The starting design was a 126-residue nanobody (VHH) modelled against the ascorbate-specific PTS system EIIA component from Psittacicella. All structures and binding outcomes here are in silico predictions, not measurements.

Target sequence: MSVNLKDSLLQNNSIRLKQKVATWQEAVKLGTDILEANGTITPDYYQAILKCEAEHGPYFHLCPGLAMPHARPEDGVKVNSFALVTLEEPVALSDGSLVDVFITLAGADNNSHMNALMQIMSTIEDEESDDGVDLERLRSCSSVEDVIKVIDTYVVTTEE

Starting binder: EVQLVESGGGLVQPGGSLRLSCAASGRDDSVIIMAWFRQAPGQEREFVAGIISRSGSTLYADSVRGRFTNSRDNSKNTLYLQMNSLRAEDTAVYYCAAYVVKRKKDNQTYVKVSYWGQGTLVTVSS

Folding the sequences together gives this model.
Amino acid sequence: MSVNLKDSLLQNNSIRLKQKVATWQEAVKLGTDILEANGTITPDYYQAILKCEAEHGPYFHLCPGLAMPHARPEDGVKVNSFALVTLEEPVALSDGSLVDVFITLAGADNNSHMNALMQIMSTIEDEESDDGVDLERLRSCSSVEDVIKVIDTYVVTTEE
Amino acid sequence: EVQLVESGGGLVQPGGSLRLSCAASGRDDSVIIMAWFRQAPGQEREFVAGIISRSGSTLYADSVRGRFTNSRDNSKNTLYLQMNSLRAEDTAVYYCAAYVVKRKKDNQTYVKVSYWGQGTLVTVSS
């Protein structure tokens, strides 16, 4: 079962832009707190992300500036959902990588990772950029409407 | 259009290692993700590892994290899966996949397309 990025962000009111935090753990918690309050995950999910990172390092780092925190469906996912958190100042992951865009995925099945990757990378993929991505599309958003415009411009709905 | 051919499968004892290769031809710059999936007899195809084309970052299924390493050689258009500490439950046909996003000109709609290889069999047995 796939989950639509735009629909989930709107349904869960799970967009927080230009936030100020000191650590990547705090950045992740901002997203998981929203989803927990909405009932799409249990409190175990945030803890599972931390445990997985402690065992495997910053496994959720997708590209410079961008992370997709996630854990297993059995780690407390109740409903497929996303949260988007952007930061005014980047935070360092455990390997020193700087991230200022966090898109939390709570996926209820094994295929949720690929569906999420497709949607997230579609929002920032840019053939004309030197590094093939343009994260400024998300980083520069100052309102929910800005985020929706970006998604509507670049992300086609879930695969047929 | 992308054509994918897997190789490197075989019989290996538990605890052993194998390296799978996926040779891609007809490369399409619209490929945003390449991935490995596997299918054991009587089971559904499951995600193993994905690699983001531009960054090289890899995402792993929980069951293989720490044991498998996804990598690529862009000069040869080849995706690799290094499988270490193999277990009997890793026995499956392993498939390479490439995922693309293409835009149509009329209304900024796009078509998501996936390409699959034919698979390579890995058997982990004593």
């Amino acid at each position: 079962m796939s989950v639509n990025l735009k629909d989930s962000l709107l349904q869960n009111n799970s967009i927080r832009l230009k936030q100020k935090v000191a650590t990547w753990q705090e950045a992740v918690k901002l997203g998981t707190d929203i989803l927990e309050a909405n009932g799409t995950i249990t409190p175990d999910y945030y803890q599972a992300i931390l445990k997985c990172e402690a065992e495997h390092g910053p496994y959720f780092h997708l590209c410079p500036g961008l992370a997709m925190p996630h854990a297993r469906p059995e780690d407390g996912v109740k409903v497929n959902s996303f949260a988007l958190v952007t930061l005014e100042e980047p935070v360092a992951l455990s390997d020193g990588s700087l991230v200022d865009v966090f898109i939390t995925l709570a996926g209820a099945d094994n295929n949720s990772h690929m569906n999420a990757l497709m949607q997230i990378m579609s929002t920032i993929e840019d053939e004309e950029s030197d590094d093939g991505v343009d994260l400024e599309r998300l980083r520069s958003c100052s309102s929910v409407e800005d985020v929706i415009k970006v998604i509507d411009t670049y992300v086609v709905t879930t695969e047929e | 259009e992308v054509q994918l051919v897997e190789s490197g499968g075989g019989l290996v004892q538990p605890g052993g290692s194998l390296r799978l290769s996926c040779a891609a031809s007809g490369r399409d710059d619209s490929v945003i993700i390449m991935a490995w999936f596997r299918q054991a007899p009587g089971q559904e195809r499951e995600f193993v590892a994905g690699i983001i084309s531009r960054s090289g970052s890899t995402l792993y299924a929980d069951s293989v994290r720490g044991r498998f390493t996804n990598s690529r050689d862009n000069s040869k258009n080849t995706l690799y899966l290094q499988m270490n500490s193999l277990r009997a439950e890793d026995t499956a046909v392993y498939y390479c996949a490439a995922y693309v996003v293409k835009r149509k000109k009329d209304n900024q709609t796009y078509v998501k397309v996936s390409y699959w290889g034919q698979g390579t069999l890995v058997t982990v047995s004593s």

Residues are numbered sequentially along each chain, not by an antibody scheme. The binder's Ile33, Phe47, Ile52 and Tyr99 covered a hydrophobic helical surface formed by target Met114, Leu117, Met118 and Met121. In CDR2, Ser55 and Ser57 hydrogen-bonded to the backbone of target Leu62, and Arg54 formed a salt bridge with target Glu125. CDR3 lay against the target's C-terminal segment.

## Step 1: I52L, R54E, S55L, T109Y

The binding prediction for I52L, R54E, S55L and T109Y together was a large loss. Binder Ile52 had rested against target Leu62, Leu117 and Met121, while Thr109 in CDR3 only grazed the target. R54E put an acid in place of target Glu125's salt-bridge partner, and S55L removed a hydrogen-bonding hydroxyl. The variant could not be placed reliably, and the cause remained unresolved.

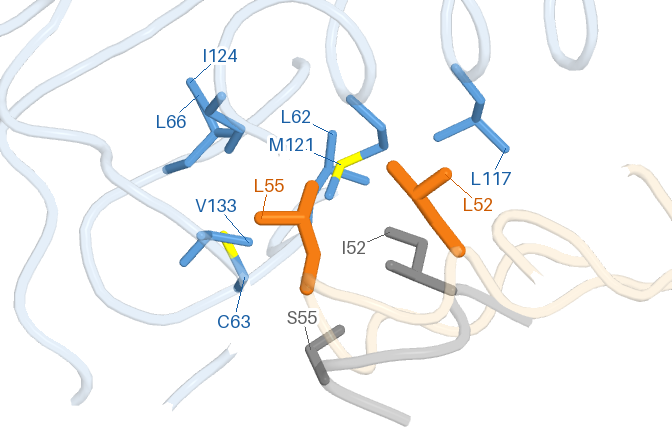
S55L and I52L overlaid on the earlier pose near target Leu62, Cys63, Leu117 and Met121, with old side chains gray, new ones orange and target residues blue. The close-ups each come from a single predicted structure, whose polar contacts are dashed; only those that persist from model to model count as bonds in the text.

## Step 2: I52F

As a variant of the parent sequence (the best design so far), I52F was predicted to bind far more weakly. No dependable pose emerged. The space between target Leu62, Leu117 and Met121 may be too tight for an aromatic ring.

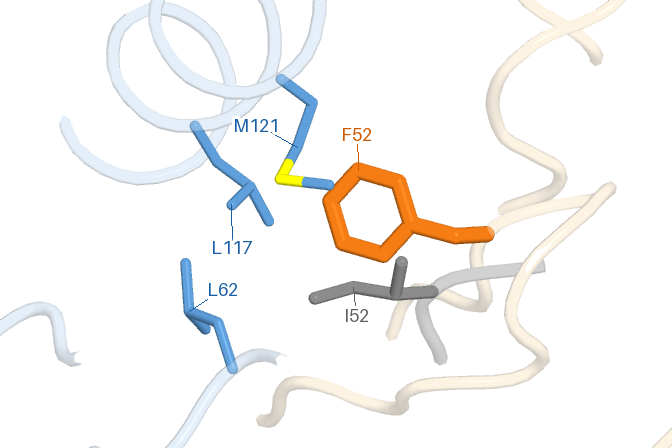
I52F beside target Leu62, Leu117 and Met121.

## Step 3: Y110R

Computed affinity for Y110R improved greatly, and this variant became the parent sequence. In CDR3, tyrosine had simply leaned on target Val156. Arginine kept that contact, formed a salt bridge with target Glu125, hydrogen-bonded to the backbones of Ser122 and Tyr154, and lay against Tyr154. The main chains also paired: binder Arg110 with target Thr157, and binder Lys112 with target Thr157 and Glu159. The long cationic side chain probably anchored CDR3 along this strand.

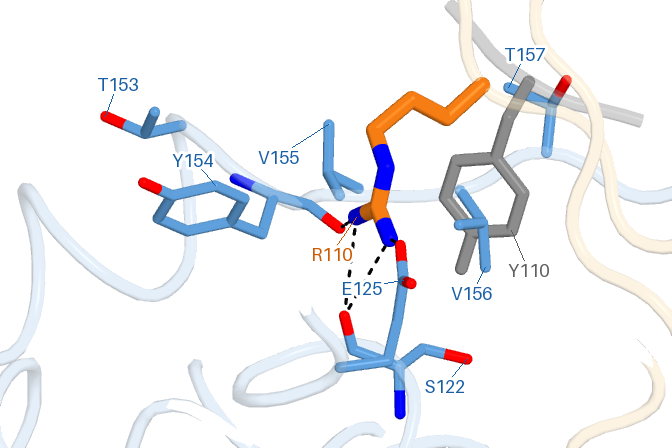
Y110R among target Ser122, Glu125, Tyr154, Val156 and Thr157.

## Step 4: I33L, I52V, R54K, L59S

Combining I33L, I52V, R54K and L59S lowered predicted affinity. Leu33 in CDR1 preserved its helix contacts, but the shorter Val52 lost target Leu62 and Leu117, and Lys54 lost target Asp131. Binder Ser59 exchanged packing against target Leu62 and His70 for a hydrogen bond to His113. Thinner hydrophobic coverage was a plausible cause.

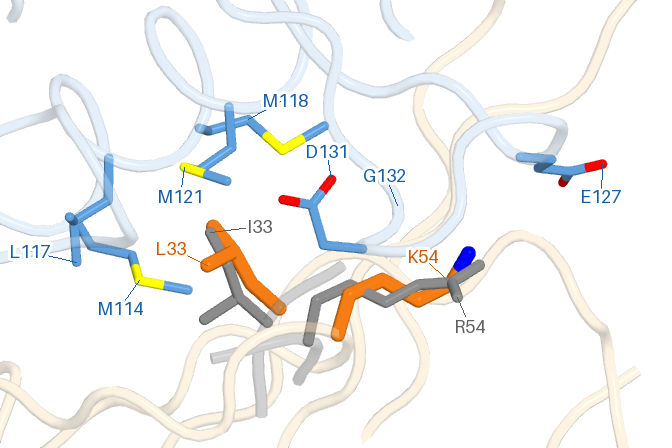
I33L and R54K with target Met114, Leu117, Met118, Asp131 and Gly132.

## Step 5: S30T, I32V, S55G, Y99R

The prediction for S30T, I32V, S55G and Y99R was a large loss of binding. Binder positions 30 and 55 gave up hydrogen bonds to target Glu127 and Leu62, and Val32 no longer reached target Met121. Arg99 gained a salt bridge with target Glu159 but left Met114. New charge pairs apparently could not offset these losses.

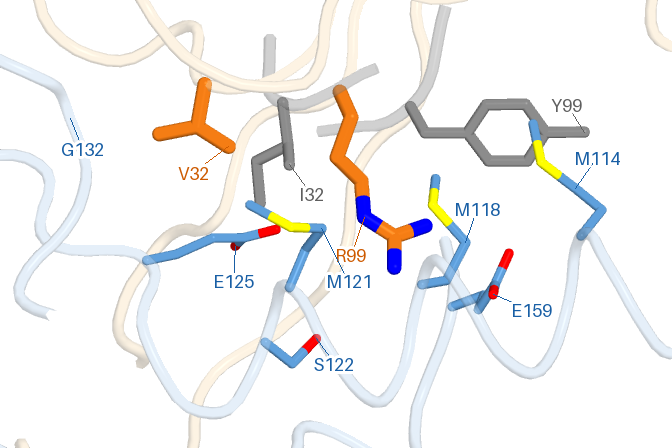
Y99R and I32V near target Met114, Met118, Met121, Glu125 and Glu159.

## Step 6: I32Y, I52Q, R54T, K104Q

The variant carrying I32Y, I52Q, R54T and K104Q was modelled as a much weaker binder. Tyr32 and Thr54 made only glancing contact with the target, and Gln104 made none consistently. Binder Gln52 retained only target Met121, suggesting that a polar amide suited this hydrophobic site poorly, although its effect was not isolated.

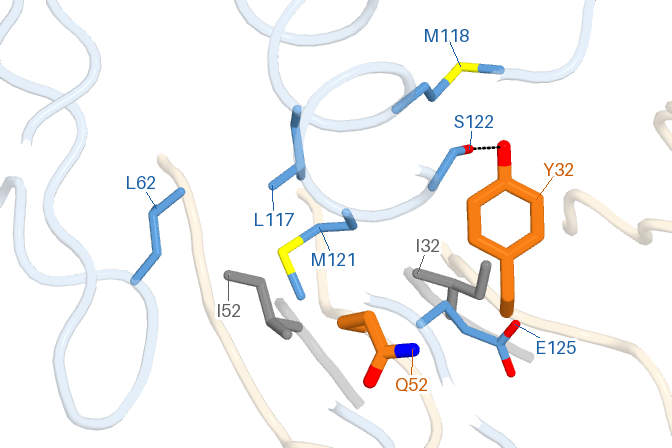
I32Y and I52Q with target Leu62, Leu117, Met121 and Glu125.

## Step 7: I32K

Expected affinity for I32K fell far below that of the parent sequence. Isoleucine had touched target Met121 and Glu125, whereas lysine touched only Glu125 and formed no salt bridge. In this background, it seemingly surrendered hydrophobic contact without compensation.

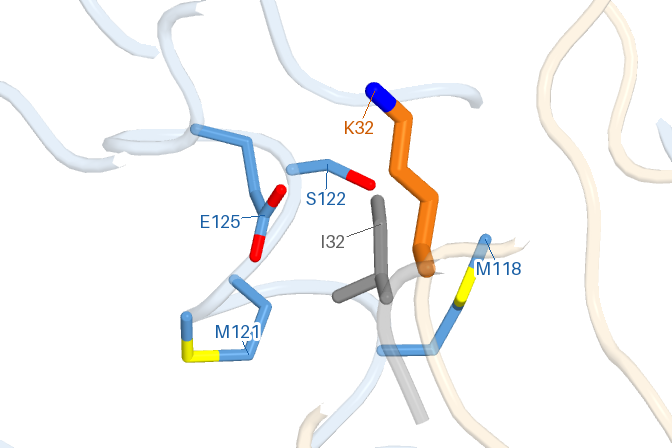
I32K beside target Met121 and Glu125.

## Step 8: I32T, I33L, L59G, K112F

Together, I32T, I33L, L59G and K112F produced a large predicted affinity loss. The original side chains had met the target's helix and its loop residues Leu62 and His70. Shrinking binder positions 32 and 59 may have removed useful packing, but no trustworthy pose was available to confirm this.

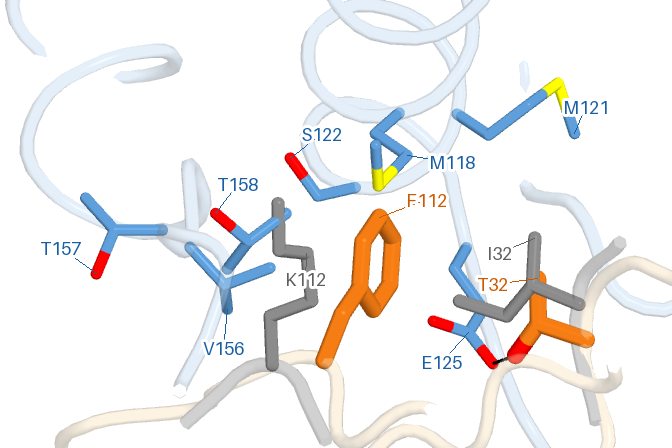
K112F and I32T near target Met118, Met121, Glu125 and Thr157.

## Step 9: I52R, R54T, R110E, K112R

The computed result for I52R, R54T, R110E and K112R was a large loss of binding. The variant's placement was uncertain. Plausible liabilities were a charge in the hydrophobic site of binder Ile52 and an acid where Arg110 had paired with target Glu125.

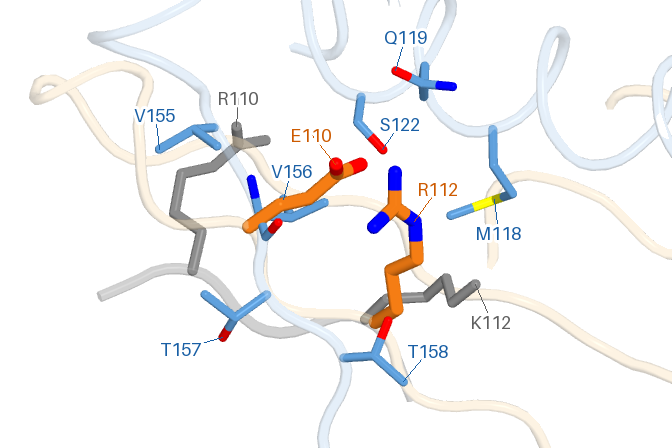
R110E and K112R overlaid on the earlier pose near target Met118, Ser122, Val156 and Thr157.

## Step 10: S55R

S55R was predicted to bind about as well as the parent sequence and was not retained. Arginine traded serine's contacts with target Leu62 and Cys63 for a salt bridge with Asp131. Elsewhere, binder Lys104 paired with target Glu160, while CDR3 lost its backbone bonds to target Thr157. The changes appeared to cancel.

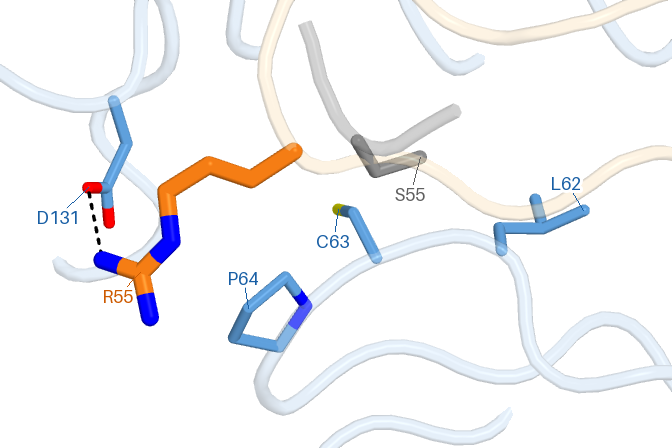
S55R with target Leu62, Cys63, Pro64 and Asp131.

## Step 11: I32K, Y99L, V111E, K112Q

Modelled affinity declined sharply with I32K, Y99L, V111E and K112Q. The replaced residues had contacted the helix methionines and terminal strand of the target. Without a credible pose for the variant, contacts could not explain the decline.

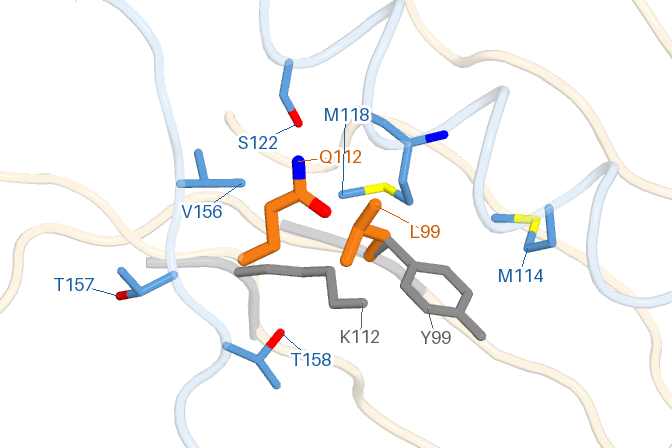
K112Q and Y99L overlaid on the earlier pose near target Met114, Met118 and Thr157.

## Step 12: V111E

V111E alone gave a loss in predicted affinity. Valine had lain against target Glu159, whereas glutamate merely brushed Val156. The neighbouring binder Lys112 lost its backbone bonds to target Thr157 and Glu159, perhaps because this acidic segment repelled the new charge.

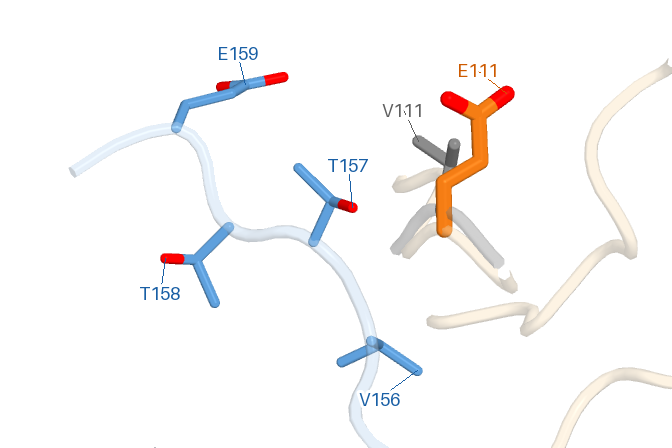
V111E alongside target Val156 to Glu159.

## Step 13: R54N

The binding prediction for R54N was essentially no change, so arginine stayed. Contact moved from target Asp131 and Gly132 to Val133, suggesting that this loop did not require a positive partner at binder position 54.

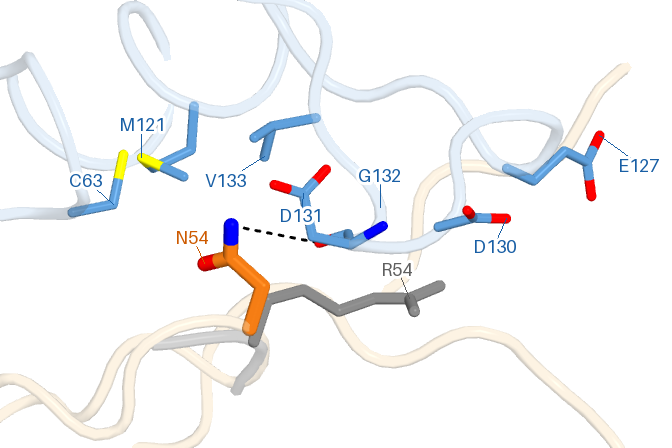
R54N near target Asp131, Gly132 and Val133.

## Step 14: I33P

I33P was expected to bind far more weakly than the parent sequence. Proline touched target Met121 in place of Met114, Leu117 and Met118, and binder Ser55 lost its bond to target Leu62. The short, backbone-constraining ring probably covered the helix poorly and disturbed neighbouring contacts.

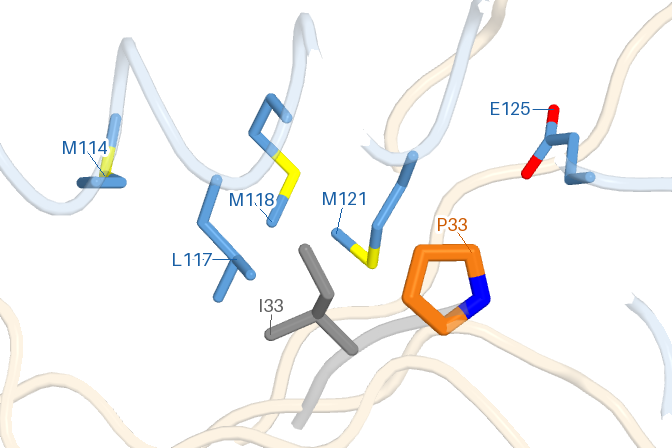
I33P facing target Met114, Leu117, Met118 and Met121.

## Step 15: R110V

Computed affinity for R110V dropped steeply. Valine kept only the contact with target Val156, losing the Glu125 salt bridge and the hydrogen bonds to Ser122, Tyr154 and Thr157. Like the original tyrosine, it suggested that packing alone was a poor substitute for arginine's polar network.

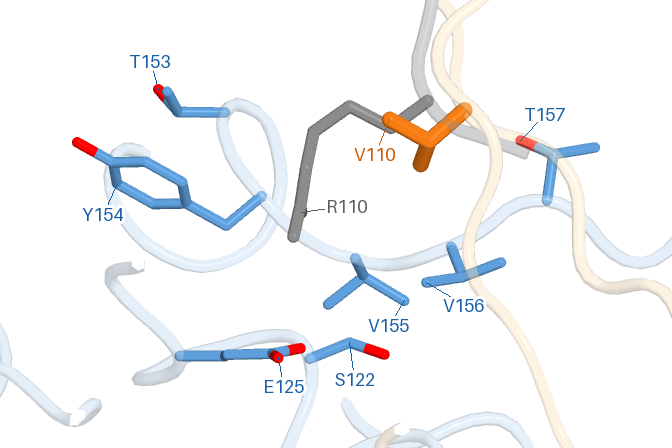
R110V among target Ser122, Glu125, Tyr154 and Val156.

## Step 16: I32K, S55A, S57G, V101L

Combining I32K, S55A, S57G and V101L raised predicted affinity, and all four entered the parent sequence. Binder Lys32 now formed salt bridges with target Glu125 and Glu127, and Leu101 in CDR3 reached target Glu125 as well as Val156. In place of the serines' hydroxyl bonds, Ala55 and Gly57 made main-chain bonds to target Asp131 and Leu62, respectively. Binder Arg54 gained bonds to the target backbone at Glu127, Ser129 and Asp130.

Since I32K alone had been strongly unfavorable, its effect apparently depended on its companions. Smaller CDR2 residues may have allowed a closer fit, but no single replacement could be credited.

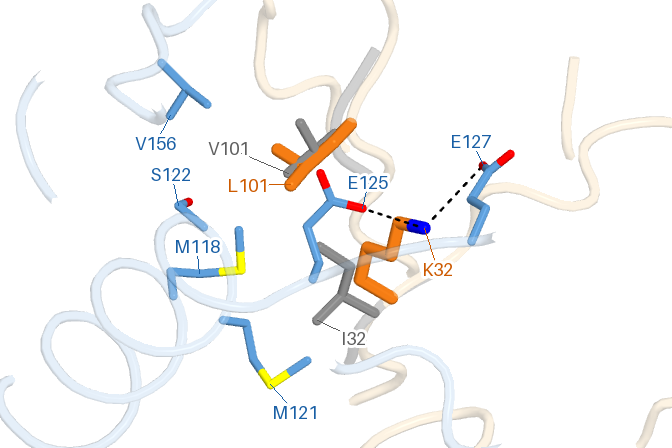
V101L and I32K with target Glu125, Glu127 and Val156.

## Step 17: K32R, Y99W, K104Q, R110G

The prediction for K32R, Y99W, K104Q and R110G was a large loss of binding. The pose shifted, and binder Gly110, lacking arginine's network, only skimmed target Asn115. Arg32 kept the salt bridge to target Glu125 but not Glu127, Trp99 still met target Met114 and Met118, and Gln104 had no stable contact. Removing Arg110 probably contributed, consistent with step 15.

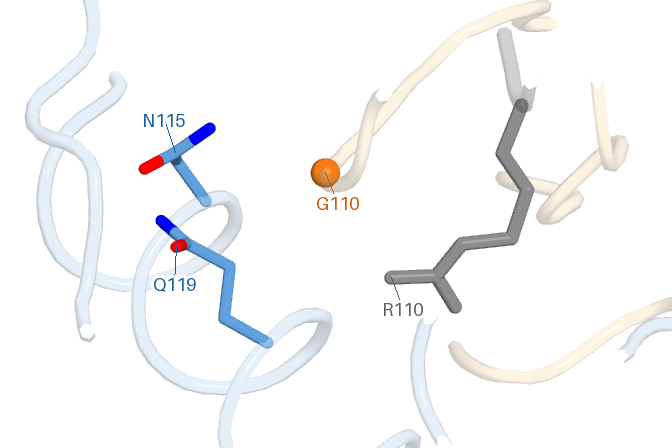
R110G near target Asn115 and Gln119, with the old binder overlaid on the new pose.

## Final design

The best design came from step 16 and carried I32K, S55A, S57G, V101L and Y110R. Its predicted binding was far better than the starting design's, and its interface was modelled with confidence.

Final binder: EVQLVESGGGLVQPGGSLRLSCAASGRDDSVKIMAWFRQAPGQEREFVAGIISRAGGTLYADSVRGRFTNSRDNSKNTLYLQMNSLRAEDTAVYYCAAYVLKRKKDNQTRVKVSYWGQGTLVTVSS

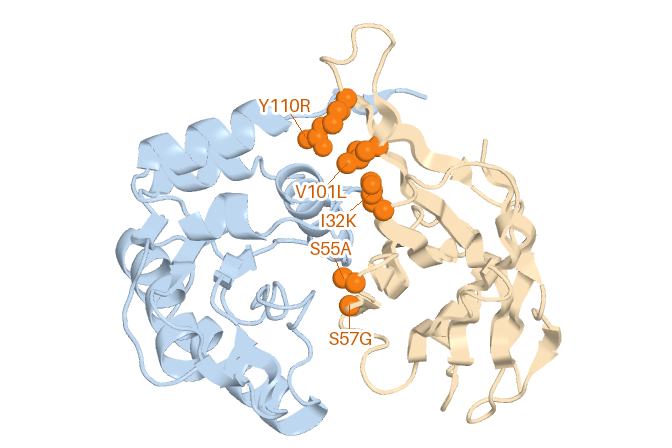
The final complex, with the target pale blue, the binder pale orange and side chains that differ from the start as orange spheres.

## What the predictions favored

The predictions favored hydrophobic coverage of the target's methionine-rich helix by binder Ile33, Phe37, Phe47, Ile52 and Tyr99. Beside this core, the best-supported feature was arginine at binder position 110, linking target Glu125 to nearby backbone while CDR3 paired with the terminal strand. Lysine at binder position 32 was favored only together with small residues at 55 and 57 and leucine at 101. Binder positions 54 and 55 were more permissive, accepting asparagine and arginine, respectively.

The binder changes to avoid were proline at 33, phenylalanine at 52, glutamate at 111 and loss of Arg110. Every variant that replaced Ile52 fared worse, though mostly alongside other replacements, so the predictions favored keeping isoleucine there.